Client: The target is the catalytic core domain of a FeeM-type N-acyl amino acid synthase from Chitinimonas: MNCEALYPDVVQEKRRAGQKLVELGQLAIDNDQNPLEILGPLFHLTMLFAHHQQGASHALIEVNPRHVAFYRRVFGFRIIGTERHCDRVNAPAVLMQMDLAQAQQAIAQKGGTRQGRSSVFPYCFSIQEQDSIAHSLLGH

The starting design is a 64-residue minibinder: PTRERPVRLELRFKEPGRTTTYRAVLRVDLDAPGDDPDTVRALFVLRSDEDVTEYPLSLPRRRR

Structure prediction before any mutation:
């Protein structure tokens, strides 16, 4: 994982605590309208793969501090590694984490409601939609 | 082919002795109808060095 190079201490601490980690990166959106309508499906599908198939418990993202508010607001990430200089991109970075079980609870509560402008979770699939998708996507 | 709207995310997992990287891409075809008139066709593609999984789905049409 790329974040291990800058945050080896934090990543090792989380693994010692029993967390199974996936690193998310390189989110790219070519969309000038409501991006949540496409981010919701993308996020939910990737979460089904990472959490339910691959067994990850937590997602990590290493981001420039200027993007922290976006990841906190939209996905509910929280900072777990304070600002450090990343030589790879010659820029500051912070490390953020999402608990995937908590994200699944938010999806179960809000998915399919498709409302608001601040959070991805309403734009995820409903539980009924998820059951159909899980059988098709995950091979069961 | 239809106009793609690539929204992509990279996932990396660490295992003993290797790092496995997946690229997840959601492509939306704005001109292709989905399962009903209020939807459009989309394709979720999950790619690694060894495997590609494609999952066709229908998404709600975007508001204008």
């Amino acid at each position: 994982m790329n974040c291990e190079a800058l945050y080896p201490d934090v990543v090792q601490e989380k693994r010692r605590a029993g967390q199974k980690l996936v690193e998310l990166g390189q989110l790219a959106i070519d969309n000038d309208q409501n991006p949540l309508e496409i981010l919701g499906p993308l996020f939910h599908l990737t979460m089904l793969f990472a959490h339910h198939q691959q067994g990850a418990s937590h997602a990590l993202i290493e981001v420039n501090p200027r993007h922290v508010a976006f990841y906190r607001r939209v996905f509910g990430f929280r900072i777990i590694g304070t600002e450090r200089h990343c030589d790879r991109v010659n820029a500051p970075a912070v490390l953020m984490q999402m608990d995937l079980a908590q994200a699944q609870q938010a999806i179960a509560q809000k998915g399919g409601t498709r409302q608001g402008r601040s959070s991805v979770f309403p734009y995820c699939f409903s539980i009924q939609e998820q059951d159909s998708i899980a059988h098709s996507l995950l091979g069961h | 082919p239809t106009r793609e709207r690539p929204v992509r995310l990279e996932l990396r997992f660490k295992e003993p002795g290797r790092t496995t990287t997946y690229r997840a891409v959601l492509r939306v075809d704005l001109d292709a109808p989905g399962d009903d008139p209020d939807t459009v066709r989309a394709l979720f593609v999950l790619r690694s060095d060894e495997d590609v999984t494609e999952y066709p789905l229908s998404l709600p049409r975007r508001r204008r």

Where do they meet?

Consultant: The binder's first strand pairs with the target backbone at E23, G25 and A28. Its sheet covers a hydrophobic, helical surface that includes target I38, L42, T46 and F49. All structures and binding effects here are computed, not measured. Residues belong to the binder unless I assign them to the target, and each round is judged against the incumbent, the best design so far.

Client: Would F13D count as an affinity-maturing mutation?

Consultant: No, it erodes predicted affinity. On the first strand, F13 nestles against target V22, F49, A50 and Q54. Aspartate finds no lasting contact, the pose shifts, and the salt bridges to target E23 and E4 break. A charge probably suits this largely nonpolar patch poorly.

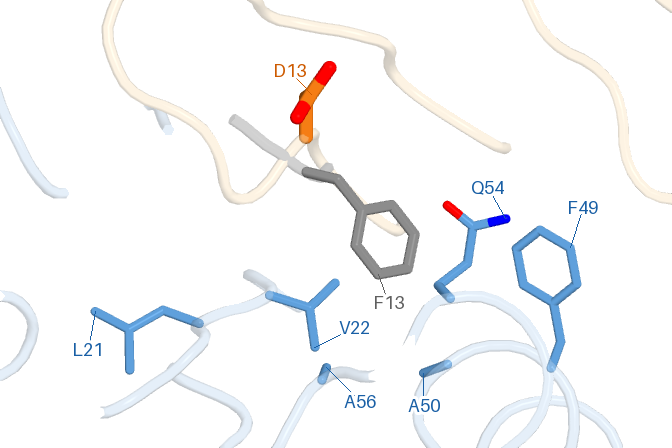
F13D is shown with the old side chain gray, the new one orange and target residues, including V22 and F49, blue. Only one of the repeated predictions is pictured each time, with dashes for its possible hydrogen bonds; the text follows the consensus of the predictions, so the two can differ.

Client: True or false: Y55A would cost some binding.

Consultant: False; predicted binding is retained. Y55, on the fourth strand, lies against target I133, S136 and L137, whereas alanine only grazes S136. T53 and L57 pick up target L137 and I133, which may compensate. The incumbent stays.

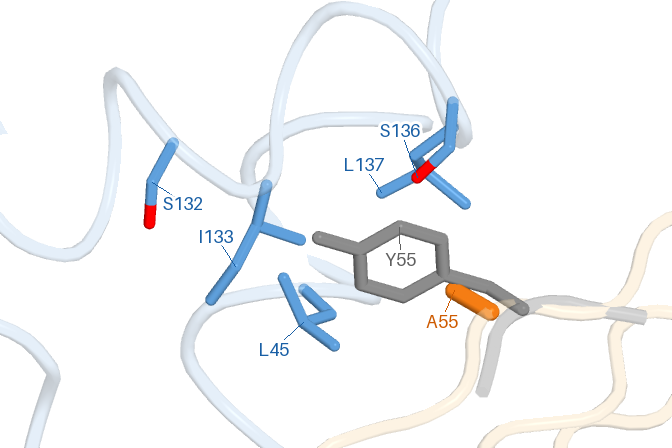
Y55A is shown with target I133, S136 and L137.

Client: Does Y22V leave binding unchanged?

Consultant: No, modelled binding goes down. Either residue reaches target F49 from the second strand, but K14 loses its salt bridge to target E4, and F44 leaves target T46. An aromatic ring may support this region better.

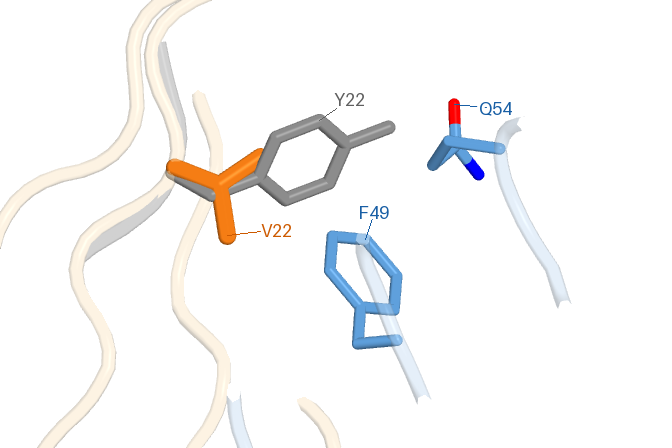
Y22V appears beside target F49 and Q54.

Client: Would F44L make a stronger or a weaker candidate?

Consultant: Weaker, the prediction suggests. From the third strand, F44 spans target L42, L45, T46 and L137. Leucine loses T46 and merely brushes the others, so it seems too small for the space.

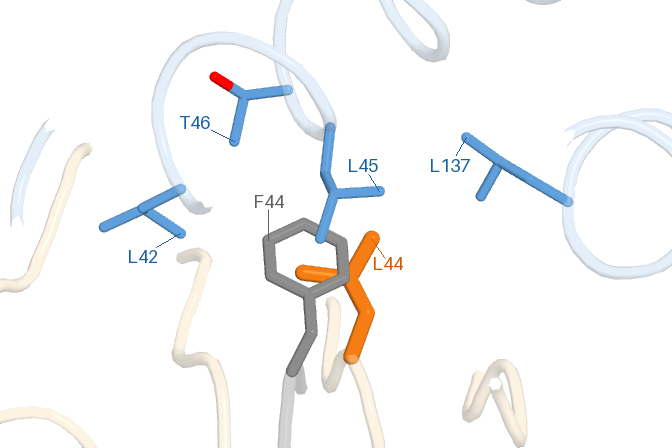
F44L is drawn among target L42, L45, T46 and L137.

Client: Suppose F13Y were present. Would the design bind more poorly?

Consultant: Yes, it is expected to. Tyrosine keeps target V22, A50 and Q54 but loses F49, and F44 parts from target T46. Despite new contacts elsewhere, even an added hydroxyl appears unwelcome here.

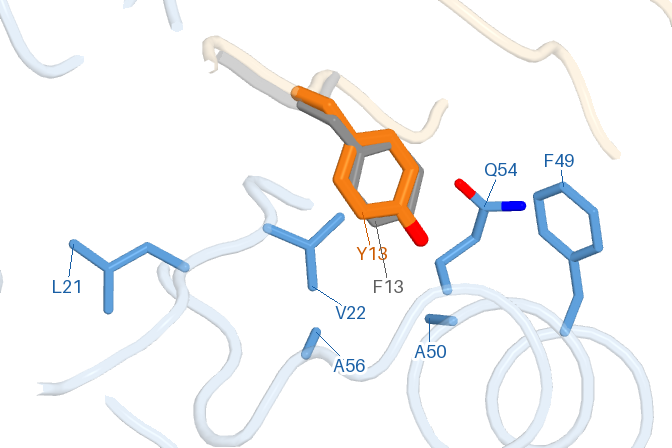
F13Y is shown with target V22, F49, A50 and Q54.

Client: Would R62P mature affinity?

Consultant: Yes, predicted affinity rises greatly, making this the incumbent. The loop arginine only skims target Q33 and E37. Proline rests against target E37, while R63 gains hydrogen bonds to that residue and to the backbone of target R114, despite approaching its like charge. Proline's rigidity plausibly holds the tail in place.

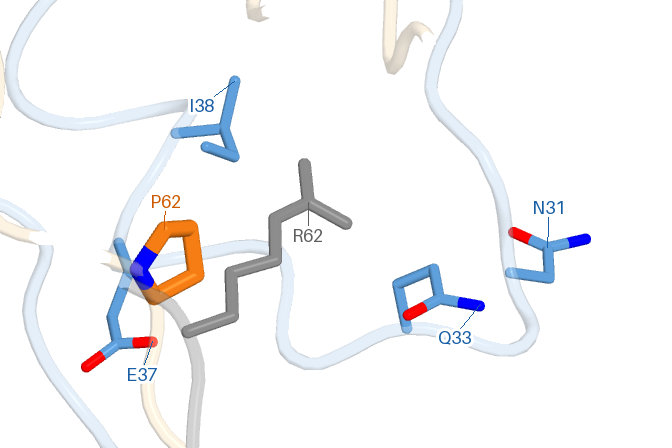
R62P appears near target Q33, E37 and I38.

Client: True or false: adding V7A to that design would cost binding.

Consultant: False; computed binding holds, and the incumbent keeps valine. On the first strand, V7 touches target I29, I38 and L42. Alanine retains only I29, suggesting that the extra reach is dispensable.

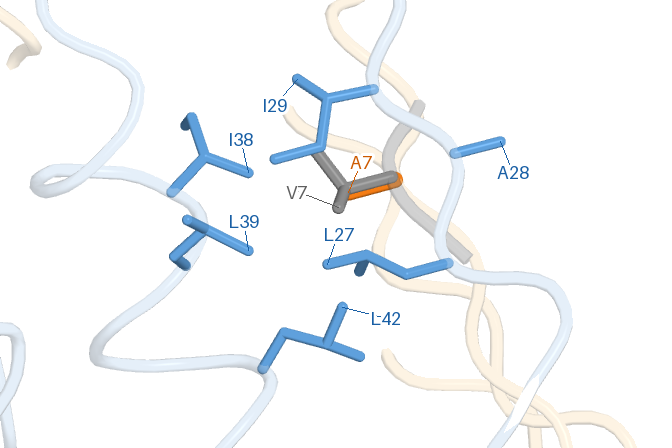
V7A is drawn with target I29, I38 and L42.

Client: Is binding unchanged with A24V?

Consultant: No, it is predicted to fall. Both residues make only glancing contact with target L42 and T46 from the second strand. Some contacts form elsewhere, but R8 loses its backbone hydrogen bond to target A28, and F44 leaves target L42. The extra bulk may displace its neighbours.

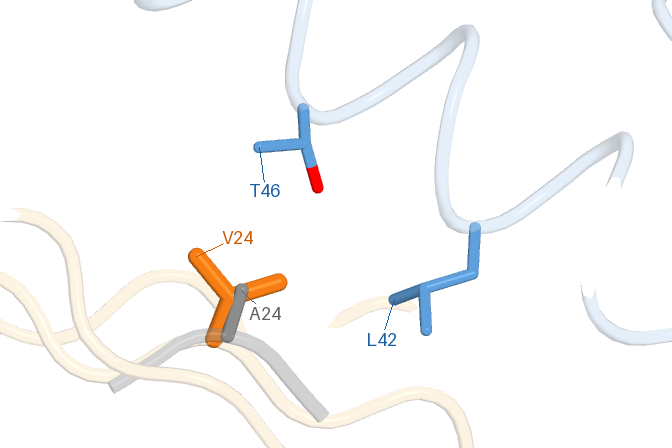
A24V is shown beside target L42 and T46.

Client: Is the F44I variant a stronger or a weaker candidate?

Consultant: Far weaker, by prediction. Isoleucine keeps target L42 and L45 but misses T46, while L26 and V28 lose target P41 and I38, respectively. As with leucine, a branched aliphatic side chain seems unable to replace the broad, flat ring.

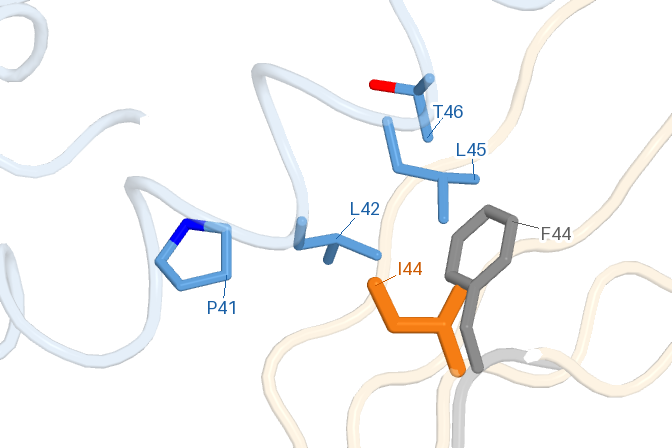
F44I appears with target P41, L42, L45 and T46.

Client: Suppose this round brings P60W. Is the binder poorer?

Consultant: No, it is modelled as about equally good. Either residue meets target R114 from the fourth strand. Gains along the tail, including a hydrogen bond from R63 to target Y123, may offset lost packing by L26 and L59. Proline stays.

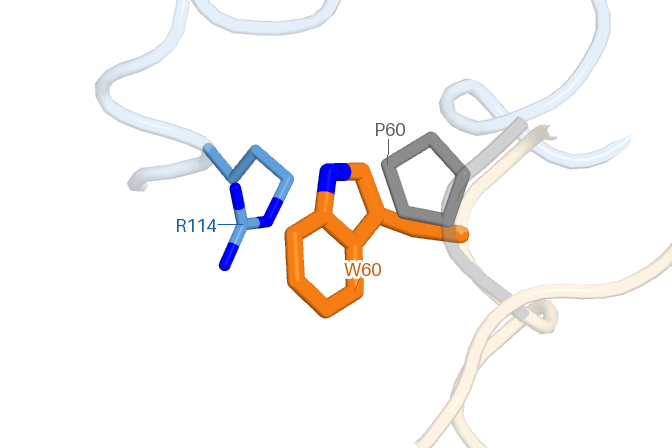
P60W is drawn beside target R114.

Client: Would V28L be an affinity-maturing mutation?

Consultant: No, expected affinity declines. Both side chains touch target I38 from the second strand, so the local contact doesn't explain it. Farther away, L9, R12 and K14 lose packing against the target.

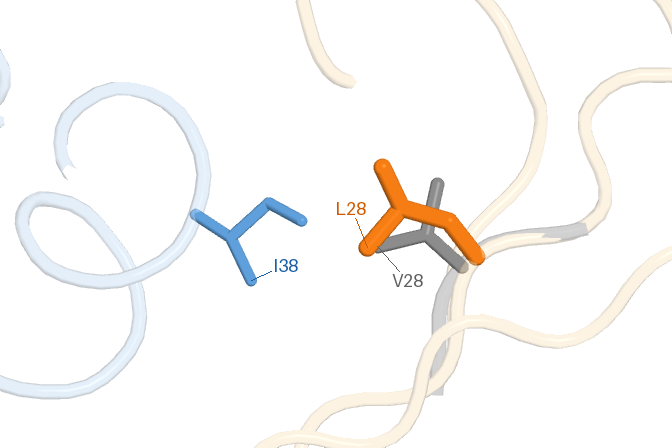
V28L is shown with target I38.

Client: True or false: L46E would sacrifice binding.

Consultant: True, and the predicted loss is large. L46, on the third strand, sits against target F49, which glutamate hardly reaches. L11 also loses target T46. Placing a carboxylate on this hydrophobic face is probably costly.

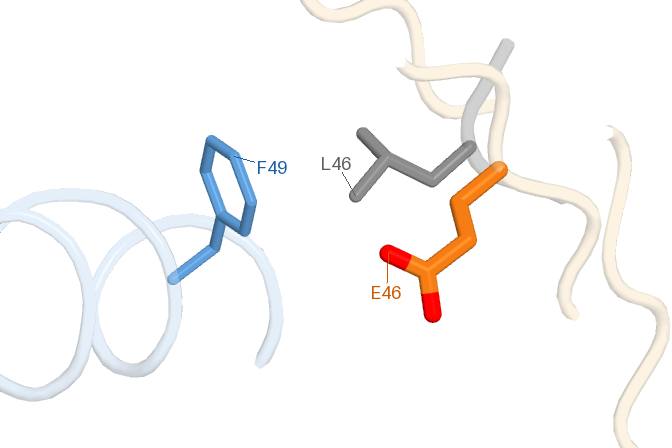
L46E appears next to target F49.

Client: Does R61M leave binding where it is?

Consultant: No, computed binding drops. This loop arginine has little contact with target R114, whereas methionine settles against target E37 and I38. However, R63 loses its hydrogen bond and salt bridge to target E37, and R8 its backbone bond to target A28. The new packing apparently fails to repay those losses.

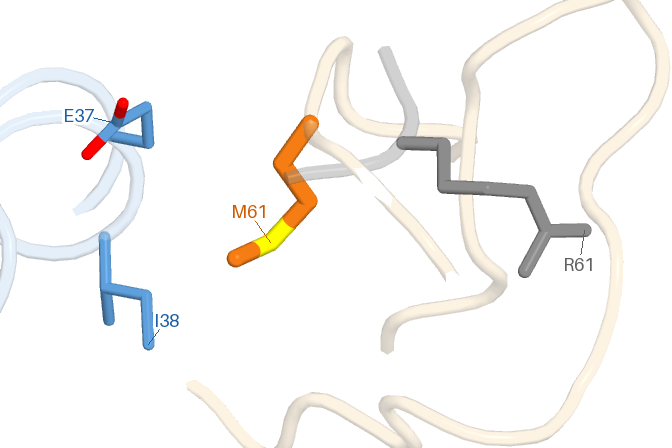
R61M is drawn with target E37 and I38.

Client: Would L26A give a stronger or a weaker candidate?

Consultant: Much weaker, according to the prediction. On the second strand, L26 covers target P41 and L42; alanine keeps only L42. L57 and L59 also come away from target F125, so leucine's bulk may help seat the wider sheet.

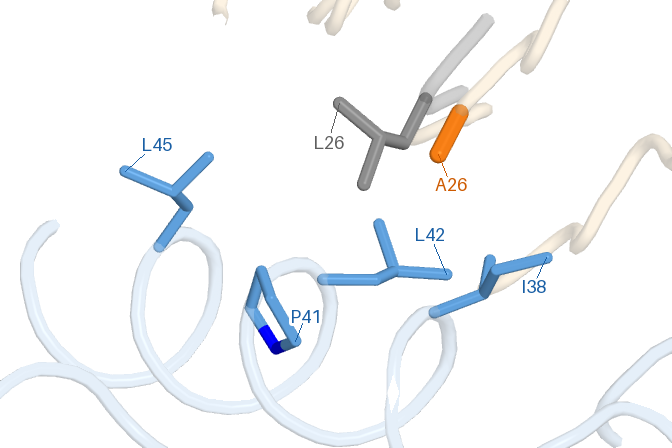
L26A is shown among target I38, P41, L42 and L45.

Client: With P6T present, would this be a poorer binder?

Consultant: No, it is predicted to be a better one, and it becomes the incumbent. P6, on the first strand, scarcely meets target A28. Threonine lies against target D30 and forms a backbone hydrogen bond with it. Unlike proline, it has a backbone NH, which probably lets the strand pairing extend.

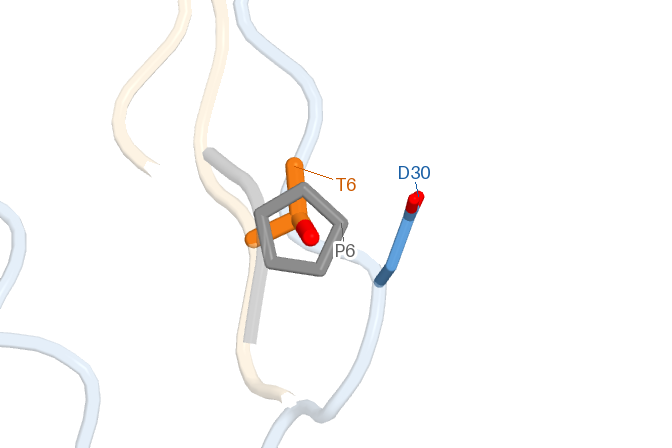
P6T appears beside target D30.

Client: Would V7F mature the new incumbent's affinity?

Consultant: No, it sharply erodes modelled affinity. Phenylalanine keeps target I38 but trades I29 and L42 for P35, and nearby R5, T6 and R8 lose packing. Since alanine is tolerated here, the ring is probably too bulky.

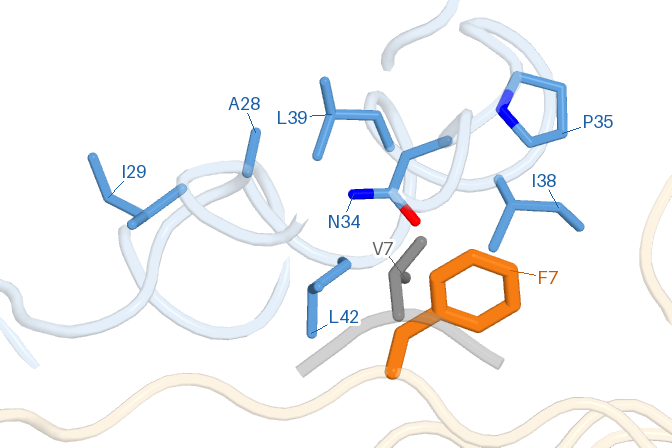
V7F is drawn with target I29, P35, I38 and L42.

Client: True or false: L9S would cost binding.

Consultant: True, predicted binding falls. From the first strand, L9 contacts target L24 and L27, while serine only brushes target G25, L27 and L42. T6 also loses its hold on target D30. A small polar side chain seems to anchor the strand less well.

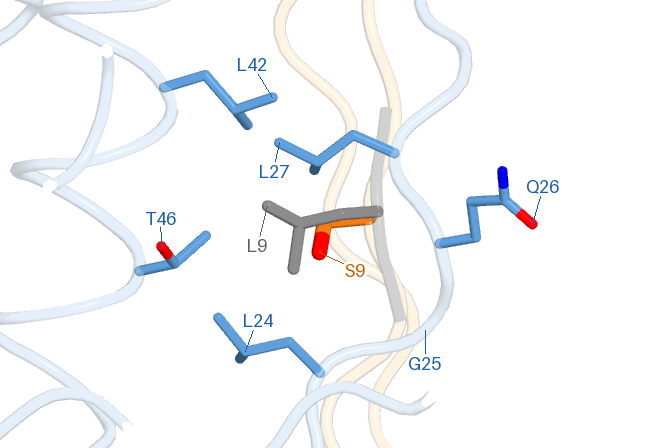
L9S is shown with target L24, G25, L27 and L42.

Client: Which design comes out best overall?

Consultant: The one carrying R62P and P6T. Its predicted binding is far better than the start's, and its interface is modelled with confidence: PTRERTVRLELRFKEPGRTTTYRAVLRVDLDAPGDDPDTVRALFVLRSDEDVTEYPLSLPRPRR

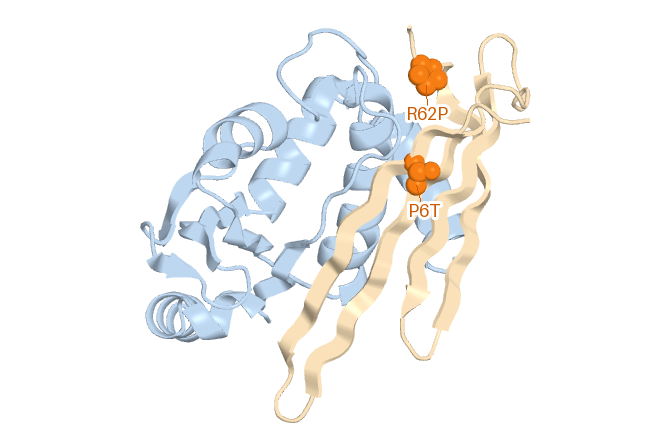
The final complex shows the target in pale blue and the binder in pale orange, with T6 and P62 as orange spheres.

Client: So what does this target want from a binder?

Consultant: The predictions favor an edge strand paired along target E23 to D30, with threonine rather than proline at binder position 6, a small side chain at 7 and leucine at 9. Across the sheet, they favor well-fitted hydrophobic residues: phenylalanine at 13 and 44, tyrosine at 22, and leucine at 26 and 46, covering the target helix around L42 and F49. In the tail, they favor proline at 62 and arginine at 61, with R63 bonded to target E37. Positions 55 and 60 look more forgiving.

They disfavor acidic residues at 13 or 46, a hydroxyl on the ring at 13, a bulky ring at 7, extra size at 24 or 28, and smaller side chains at 9, 22, 26 or 44.